Substitutions in an antibody Fv directed at CheX

The target was the chemotaxis protein CheX from a Planctomycetota bacterium.

Target sequence: MIPHPFFEKFMASETFDVNMLNPFIKCTKDVFEKMARIQVQREGLKLKSDYLMDGRYSGIIGLAGAGSGSAIISLPDSLARTTVANMLYMEPEELSDDDIEDGVGELINMVAGAAKSSFSDTPFSFDISLPMVLKGVPGKYEVAHKAGVPCFEIKFSCFELGETFILEISIKSNN

Starting Fv, with the heavy and light chains each numbered sequentially: VH: EVQLVESGGGLVKPGGSLKLSCAASGFTFSDYGMSWVRQSPEKRLEWVATIFTYSAYAYYPDSVKGRFTISRDNAKNTLYLQMSSLRSDDTAIYYCTRDKYLENVMEYWGQGTILTVSS VL: DIVVTQSPKFMSTSAGDRVSITCKARQDVRSFLNWYQQKPGQSPKLLIYRADNRHTGVPDRFTGSGSGTDFTLTISSVQSEDVADYFCQQDYKKPFTFGAGTKLELK

The two are predicted to dock like this:
């Protein structure tokens, strides 16, 4: 079946394309490698169908401007602790809960901030908010993305530590 | 246009105290990690202190831990190094450094300020 | 502490020569090894970060290489303005340690 021209035109002009996730994927890998000295790889990608968060810590940052939405990083407890410890050049047991929360907020801030330049010439250009961090029981708390805006869930794996984490991107053009 | 200007160096007797300042301009100060690095008369470079953007905590090598305190005032775009219990081997040029964005490497260095610890 | 050892301590060379400075880390630092240049009377300047990335404005004649424990800074054709002290530094683990330096002179 040949794609209908209407769908191609609609997808190309104002709809967030899955290929626009590539800057976020690249920046996540770069931030973990450069700042936490942890190698991570994208393991999967899907449209998110619920609001459940699969992590002990969720770092949330708002996107505002020509594009608007949110970016969220969700990490299990052990990965959040190890990653933040590496970022601070500390041992994991030296960290308080506040240190981990601040570090998770900085993680999403760095990822979204680094990705921002790839969108500056597009209808999805954005500035970032201050980050907010939620701590909860994995699978037992929700963060609602904006209704009617697709939310892409990107799963990453860290083979060195045997852990995975989730990056969620939901963004639309406000034209 | 990044500028880092250290001040506050001088001559101090052993056991004394001194506070260094680093005035920063040409960039969004609060977005960057900052460090102090010193250079001895023998030209040896030694990292002295680091303060990150997202933590109230600062980090030091054992040689200065407990004697030196790094701090920052983001409203004034100023980095500080409070030094106490000074020893003759603290004699050095003290450089203020700014990290490269999303790297821990010291991208920009100030001109330095001289501390001499002598009787 | 991760000691980093530079060699040679001193190098006297002619303009246009290729020179190499080595930096050996006592432990694996992966690629977290940086190079700085300090010209006479100046503060240090970043040359190379993360083993092989040339900092903005650094001439192509400067090349960093290596990983793990063995690193090299190569100057493919030495110029008169390259007379300086050169320092390697690891930032893989705290404390961040510098090599003792290499002084490059022209004959």
């Amino acid at each position: 079946m040949i794609p209908h021209p209407f769908f191609e035109k609609f997808m190309a002009s104002e709809t967030f394309d899955v290929n626009m996730l590539n800057p976020f994927i690249k920046c996540t890998k770069d931030v973990f490698e450069k700042m936490a000295r942890i190698q991570v790889q994208r393991e999967g990608l899907k449209l998110k169908s619920d609001y459940l968060m699969d992590g002990r810590y969720s770092g949330i940052i708002g996107l505002a401007g020509a594009g608007s939405g949110s970016a969220i990083i969700s990490l299990p407890d052990s990965l959040a602790r190890t990653t933040v410890a590496n970022m601070l050049y500390m041992e994991p047991e030296e960290l308080s809960d506040d240190d981990i929360e601040d570090g998770v907020g900085e993680l999403i801030n760095m990822v979204a901030g680094a990705a921002k330049s790839s969108f500056s010439d597009t209808p999805f250009s954005f500035d970032i908010s201050l980050p907010m961090v939620l701590k909860g029981v994995p699978g037992k708390y929700e963060v609602a993305h904006k209704a009617g805006v697709p939310c892409f869930e990107i799963k990453f794996s860290c083979f060195e530590l045997g852990e995975t984490f989730i990056l969620e991107i939901s963004i639309k053009s406000n034209n | 246009e990044v500028q880092l200007v250290e001040s506050g160096g001088g001559l101090v007797k052993p056991g004394g105290s001194l506070k260094l300042s680093c005035a920063a301009s040409g960039f969004t100060f609060s977005d960057y990690g900052m460090s102090w690095v010193r250079q001895s008369p023998e030209k040896r470079l030694e990292w002295v202190a680091t303060i990150f953007t997202y933590s109230a905590y600062a980090y030091y090598p054992d040689s200065v831990k407990g004697r030196f305190t790094i701090s920052r005032d983001n409203a004034k775009n100023t980095l500080y190094l409070q030094m106490s219990s000074l020893r003759s081997d603290d004699t050095a040029i003290y450089y203020c450094t700014r990290d490269k964005y999303l790297e821990n490497v010291m991208e920009y260095w100030g001109q330095g300020t001289i501390l001499t610890v002598s009787s | 502490d991760i000691v980093v050892t530079q060699s040679p301590k001193f190098m006297s060379t002619s303009a246009g020569d290729r020179v190499s400075i080595t930096c050996k880390a006592r432990q694996d630092v992966r690629s977290f090894l940086n190079w700085y240049q300090q010209k006479p009377g100046q503060s240090p300047k970043l040359l190379i970060y993360r083993a092989d990335n040339r900092h903005t404005g650094v001439p192509d004649r400067f090349t960093g290489s290596g990983s793990g424990t063995d690193f090299t800074l190569t100057i493919s054709s030495v110029q008169s303005e390259d007379v300086a002290d050169y320092f390697c530094q690891q930032d893989y683990k705290k404390p961040f340690t510098f090599g003792a330096g290499t002084k490059l002179e022209l004959k």

Every structure and binding effect described here was predicted by computation, and none was measured.

The first step made the substitution light H55N, at a CDR-L2 histidine with no lasting contact to the target. It was predicted to be binding-neutral. The asparagine also stayed clear of CheX, and the starting design remained the running best.

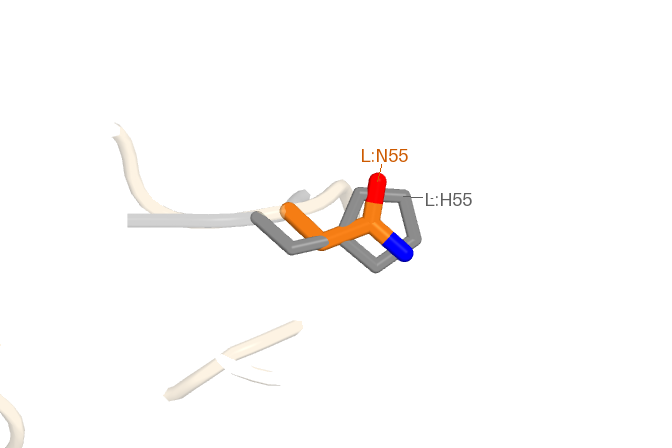
Light H55N, with the old side chain gray and the new one orange; target residues, blue in close-ups, are too distant to appear here. Only one of the repeated predictions is pictured each time, with dashes for its possible hydrogen bonds; a bond that most other predictions lack is treated as absent in the text.

The next step paired heavy Y101H with light R50Y. The tyrosine had grazed target G113 and A114, and the arginine had lain against target K34 despite their like charges. Due to the pair, the modelled interaction was severely undermined. Light Y50 stayed against K34 and hydrogen-bonded to target E33, but heavy H101 made no stable contact and heavy Y54 lost its packing with target M87. These shifts did not readily explain so large a loss.

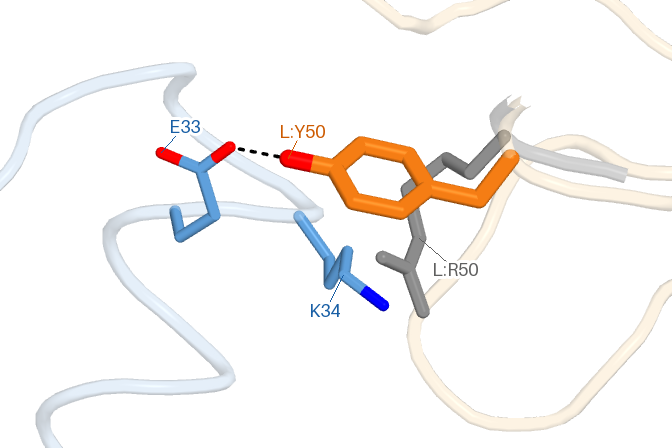
Light R50Y beside target E33 and K34.

Light K93G removed a CDR-L3 side chain at a position that only brushed target Y89. Set against the running best, the variant was superior in predicted binding and was carried forward. The glycine remained marginal, but heavy Y59 now packed against Y89, while light K94 lost its hydrogen bond to the Y89 backbone. A more flexible loop may have let the surrounding residues settle differently.

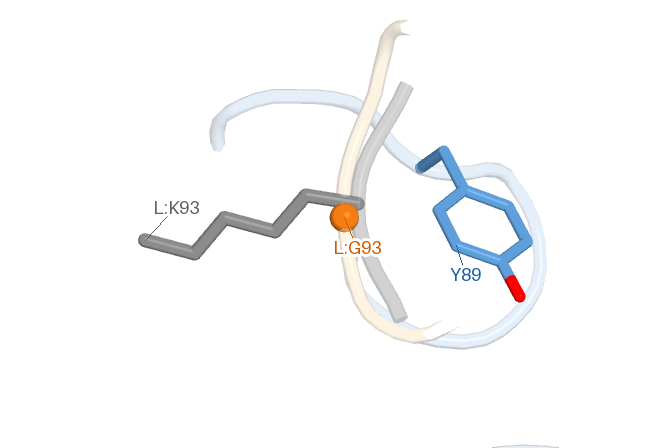
Light K93G near target Y89.

Light R50E and Y92W replaced the arginine beside target K34 and a tyrosine that held target R37 through packing and a backbone hydrogen bond. The binder bearing both was predicted to underperform the running best by a wide margin. It could not be placed reliably on CheX, so no contacts explained the loss. Offering K34 an opposite charge had not been enough in this combination.

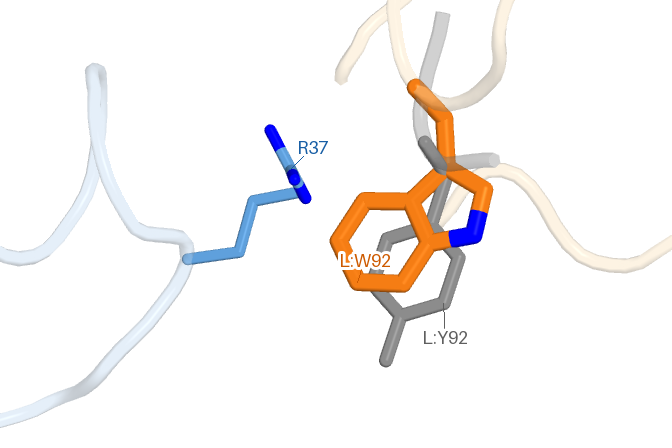
Light Y92W with target R37.

Next came heavy Y57D and light R50W. The tyrosine had packed against and hydrogen-bonded to target D99, and the arginine had rested on target K34. The pair badly hurt predicted binding and left the binding geometry uncertain. Repulsion between the new aspartate and D99 was one plausible cause, and removal of the arginine another.

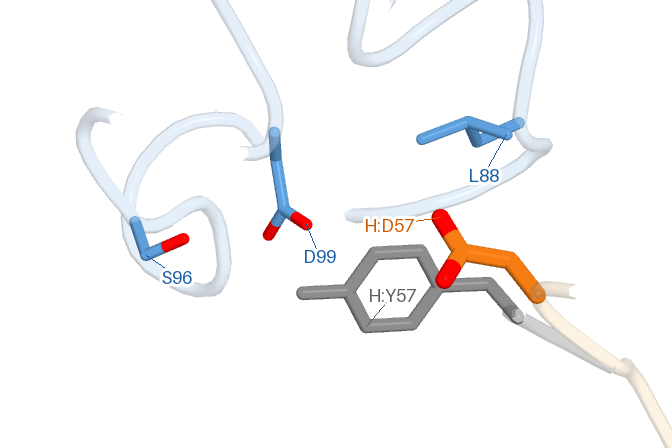
Heavy Y57D, superimposed on a common pose, with target L88, S96 and D99.

Heavy Y54I and Y57H changed two CDR-H2 tyrosines. The first had touched target M87, L88 and E106 and bonded to the M87 backbone, and the second had engaged target D99. Together they were computed to be binding-neutral and were not kept. Heavy I54 retained the packing and added target D102 and G103, heavy H57 moved to target M90, and heavy S55 bonded to D102. The new contacts may have offset the lost hydrogen bonds.

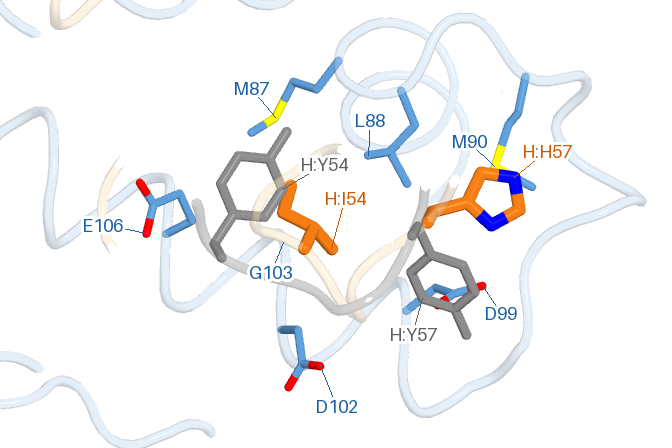
Heavy Y54I and Y57H among target M87, L88, M90, D99, D102 and E106.

Heavy Y59W and light F96V altered two aromatic residues that both leaned on target Y89. With these substitutions, the predicted interaction was greatly weakened, and no dependable pose emerged. Enlarging one ring while removing the other may have spoiled the fit around Y89, although their separate effects were unknown.

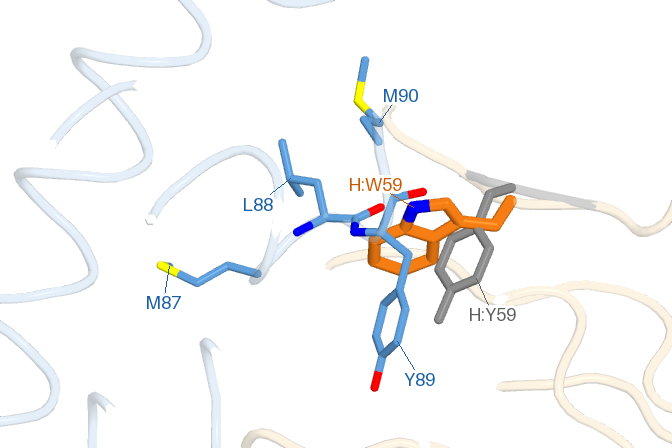
Heavy Y59W, superimposed on a common pose, with target M87, L88, Y89 and M90.

Heavy Y57L replaced the tyrosine at target D99, while light D91E lengthened a residue whose backbone bonded to target Y89. Compared with the running best, the variant showed superior modelled binding, and both substitutions were kept. Light E91 preserved the backbone bond, and heavy L57 nestled against target L88, D99 and D102. Nearby, heavy Y54 gave up its packing with target M87 and L88, heavy F52 reached target M87 and E106, and the heavy T53 backbone bonded to E106. The gain plausibly came from this reseating of CDR-H2.

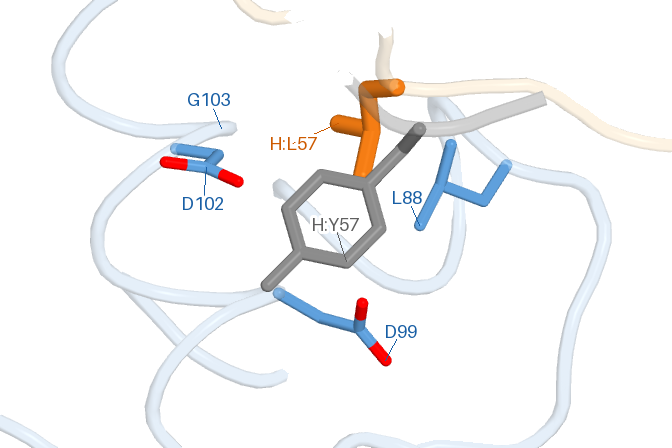
Heavy Y57L, superimposed on a common pose, with target L88, D99, D102 and G103.

Heavy L102A shortened a leucine touching target V31 and M110. It came with light K94L, at a lysine that lay on target Y89 and was again bonded to its backbone. In the prediction, this binder performed like the running best, which stayed in place. The alanine still reached M110 and the new leucine still covered Y89, while heavy F52 and N104 picked up target M35, perhaps compensating for what was lost.

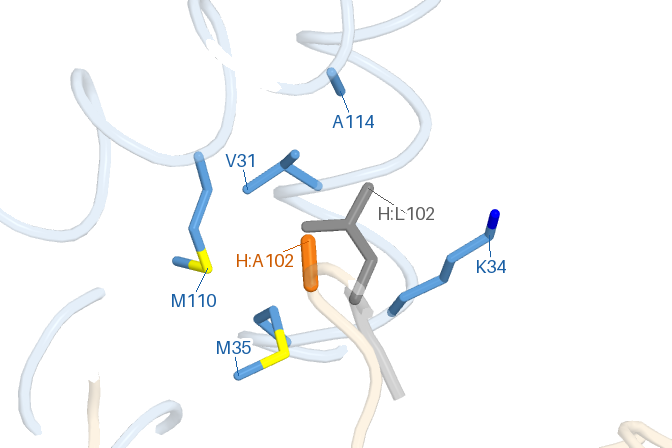
Heavy L102A with target V31, K34, M35, M110 and A114.

Heavy Y54N was then tried alone. By now the tyrosine spread across target G105, E106, N109, L130 and P131, with backbone-mediated hydrogen bonds to E106. The substitution hurt predicted binding. The asparagine offered only a hydrogen bond to target D102, and heavy T53 lost bonds to E106 and N109. Given the earlier tolerance of isoleucine, the position appeared to need nonpolar bulk.

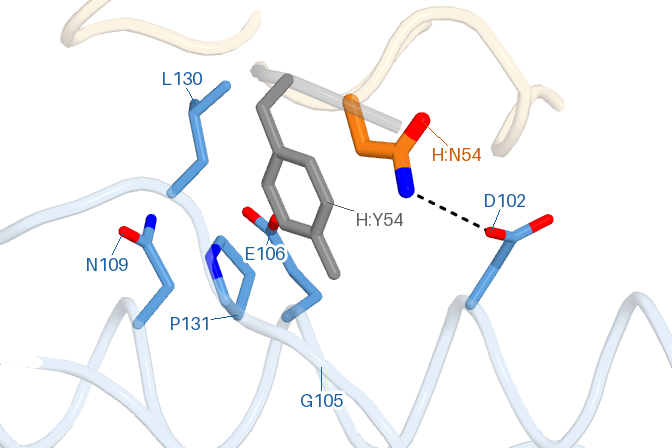
Heavy Y54N with target D102, G105, E106, N109, L130 and P131.

Heavy L57F enlarged the leucine against target L88, D99 and D102, and light Y92R replaced the tyrosine on target R37. The combination was a large loss for predicted binding. The arginine left R37 and merely skimmed target Y89. The phenylalanine left D99 and reached target V84, M87, G103 and E106, while heavy F52, Y54 and S55 each lost a contact. The ring may have gained its extra packing by displacing its neighbours.

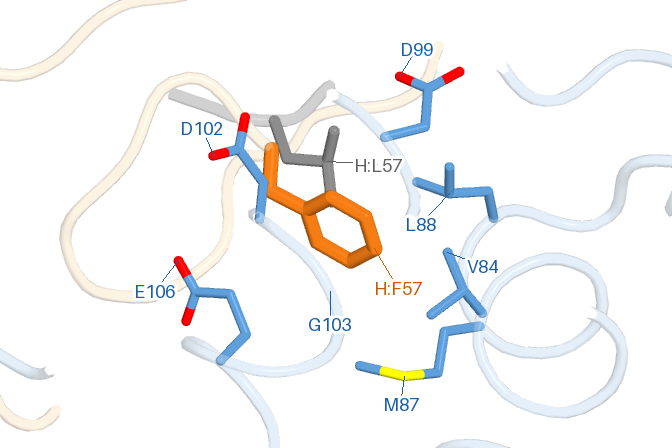
Heavy L57F among target V84, M87, L88, D99, D102, G103 and E106.

Heavy G33L, in CDR-H1, was combined with light H55N. Neither original residue had a persistent target contact. Due to the pair, the computed interaction was reinforced, and the variant became the running best. The leucine packed against target M35, heavy N104 also met M35 and bonded to the target K34 backbone, and heavy Y101 exchanged its bond to the target M110 backbone for one to G113. Light N55 still touched nothing on CheX and had been neutral alone, so hydrophobic packing by the leucine was the likelier cause.

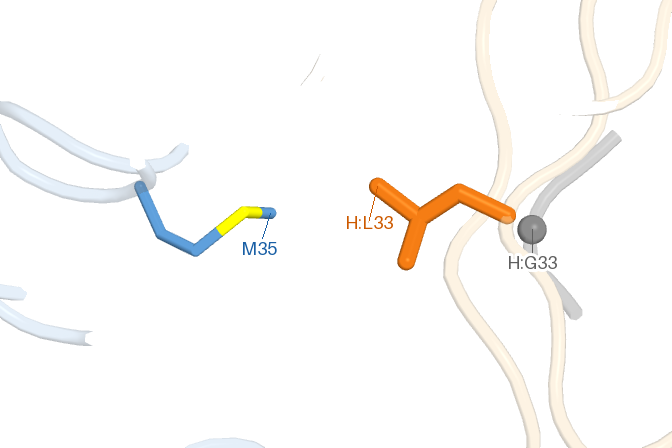
Heavy G33L beside target M35.

Heavy F52H and T53D replaced a phenylalanine resting on target M87, L88 and E106 and a threonine hydrogen-bonded to target E106 and N109. Set against the running best, the variant was inferior in predicted binding. The histidine bonded to E106 but abandoned M87 and L88, the aspartate brought a like charge near E106, and heavy Y54 and S55 lost backbone bonds to it. Lost hydrophobic contact and repulsion could both have contributed.

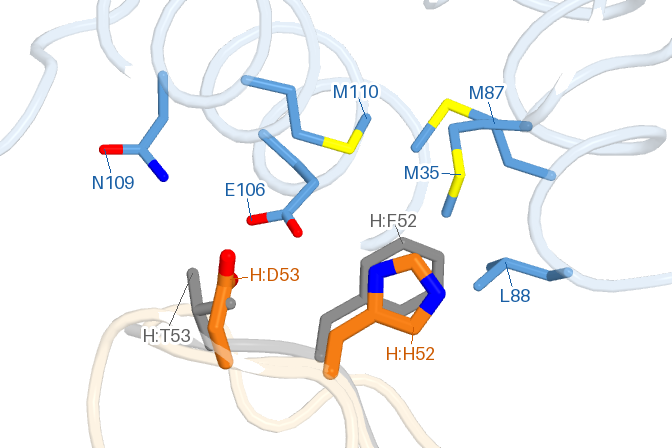
Heavy F52H and T53D with target M35, M87, L88, E106, N109 and M110.

Light Y92R returned on its own, again removing the tyrosine that held target R37. The binder bearing it was predicted to perform like the running best and was not adopted. The arginine sat near the like-charged R37 without the former packing or backbone bond. This tolerance suggested that the earlier loss arose from heavy L57F or from the combination, though the background had since changed.

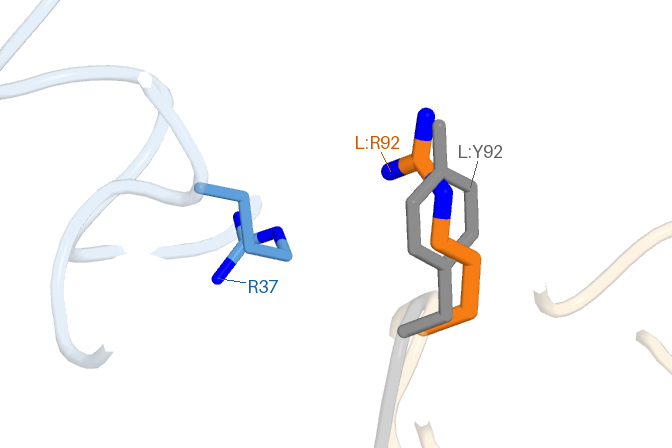
Light Y92R beside target R37.

The following step concerned heavy Y101F and light E91D. The tyrosine had bonded to the backbones of target G113 and A114, and the glutamate's backbone to target Y89. The pair left predicted binding essentially unchanged and was set aside. The phenylalanine packed against G113 and A114, and the aspartate kept the Y89 bond. The hydroxyl thus seemed dispensable, and the harmless reversal at light 91 pointed to heavy Y57L as the source of their earlier joint gain.

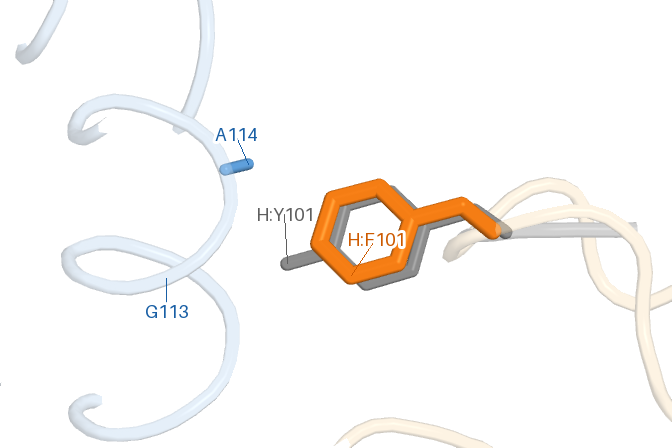
Heavy Y101F with target G113 and A114.

Heavy T53V removed the hydroxyl that bonded to target E106 and N109, while light F96W enlarged a ring lying on target Y89. The pair was binding-neutral in the model and was not retained. The valine kept the backbone bond to E106, and the tryptophan added a hydrogen bond to Y89, possibly balancing the loss.

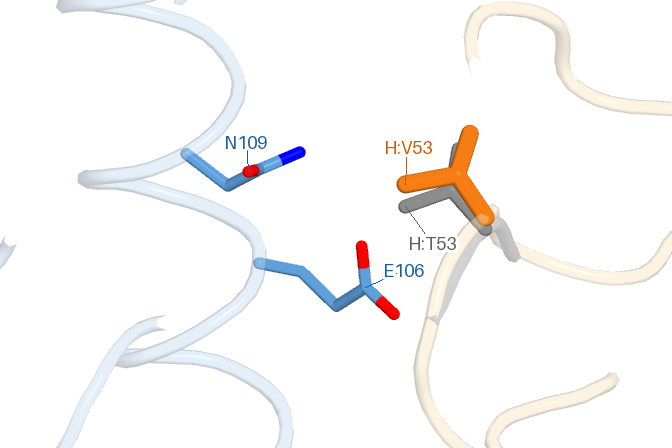
Heavy T53V with target E106 and N109.

Light R30K and F32Q altered CDR-L1. The arginine had formed a salt bridge with target E33 and bonded to the backbone of target R37, against which the phenylalanine packed. The predicted interaction was largely undisturbed, and the running best stood. The lysine held no steady contact, the glutamine scarcely reached R37, and light Y92 lost its packing there, so this patch probably contributed little.

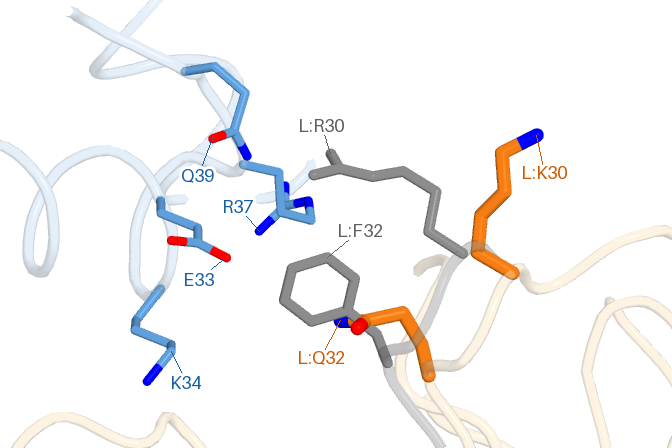
Light R30K and F32Q with target E33, K34, R37 and Q39.

The best design overall carried heavy G33L and Y57L with light H55N, D91E and K93G. It was predicted to bind far better than the starting Fv, with a confidently modelled interface.

Final design: VH: EVQLVESGGGLVKPGGSLKLSCAASGFTFSDYLMSWVRQSPEKRLEWVATIFTYSALAYYPDSVKGRFTISRDNAKNTLYLQMSSLRSDDTAIYYCTRDKYLENVMEYWGQGTILTVSS VL: DIVVTQSPKFMSTSAGDRVSITCKARQDVRSFLNWYQQKPGQSPKLLIYRADNRNTGVPDRFTGSGSGTDFTLTISSVQSEDVADYFCQQEYGKPFTFGAGTKLELK

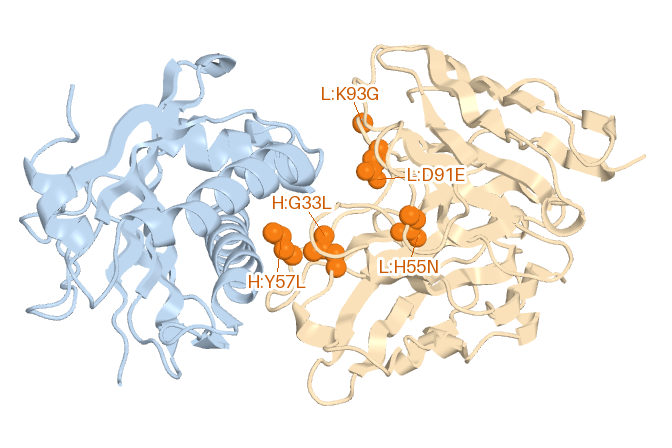
The whole final complex, with the target pale blue, the binder pale orange and the side chains that differ from the start as orange spheres.

The predictions favored a binder that seated CDR-H2 on target M87, L88 and the helical stretch from D99 to N109. This meant phenylalanine at heavy 52, an uncharged residue at heavy 53 with its backbone bonded to target E106, nonpolar bulk at heavy 54 and, among the residues tried, leucine at heavy 57. They also favored a hydrophobic side chain at heavy 33 to meet target M35, aromatic rings at heavy 59 and light 96 around target Y89, and glycine at light 93. Contacts with target E33 and R37 appeared negotiable, as did the size of heavy 102.

The predictions argued against a small polar residue at heavy 54. On the weaker evidence of paired substitutions, they also disfavored acidic residues facing target D99 or E106, phenylalanine at heavy 57, and heavy Y59W together with light F96V. Light R50 seemed best left alone despite its like-charged neighbour, target K34, since every pair that replaced it was predicted to bind far worse.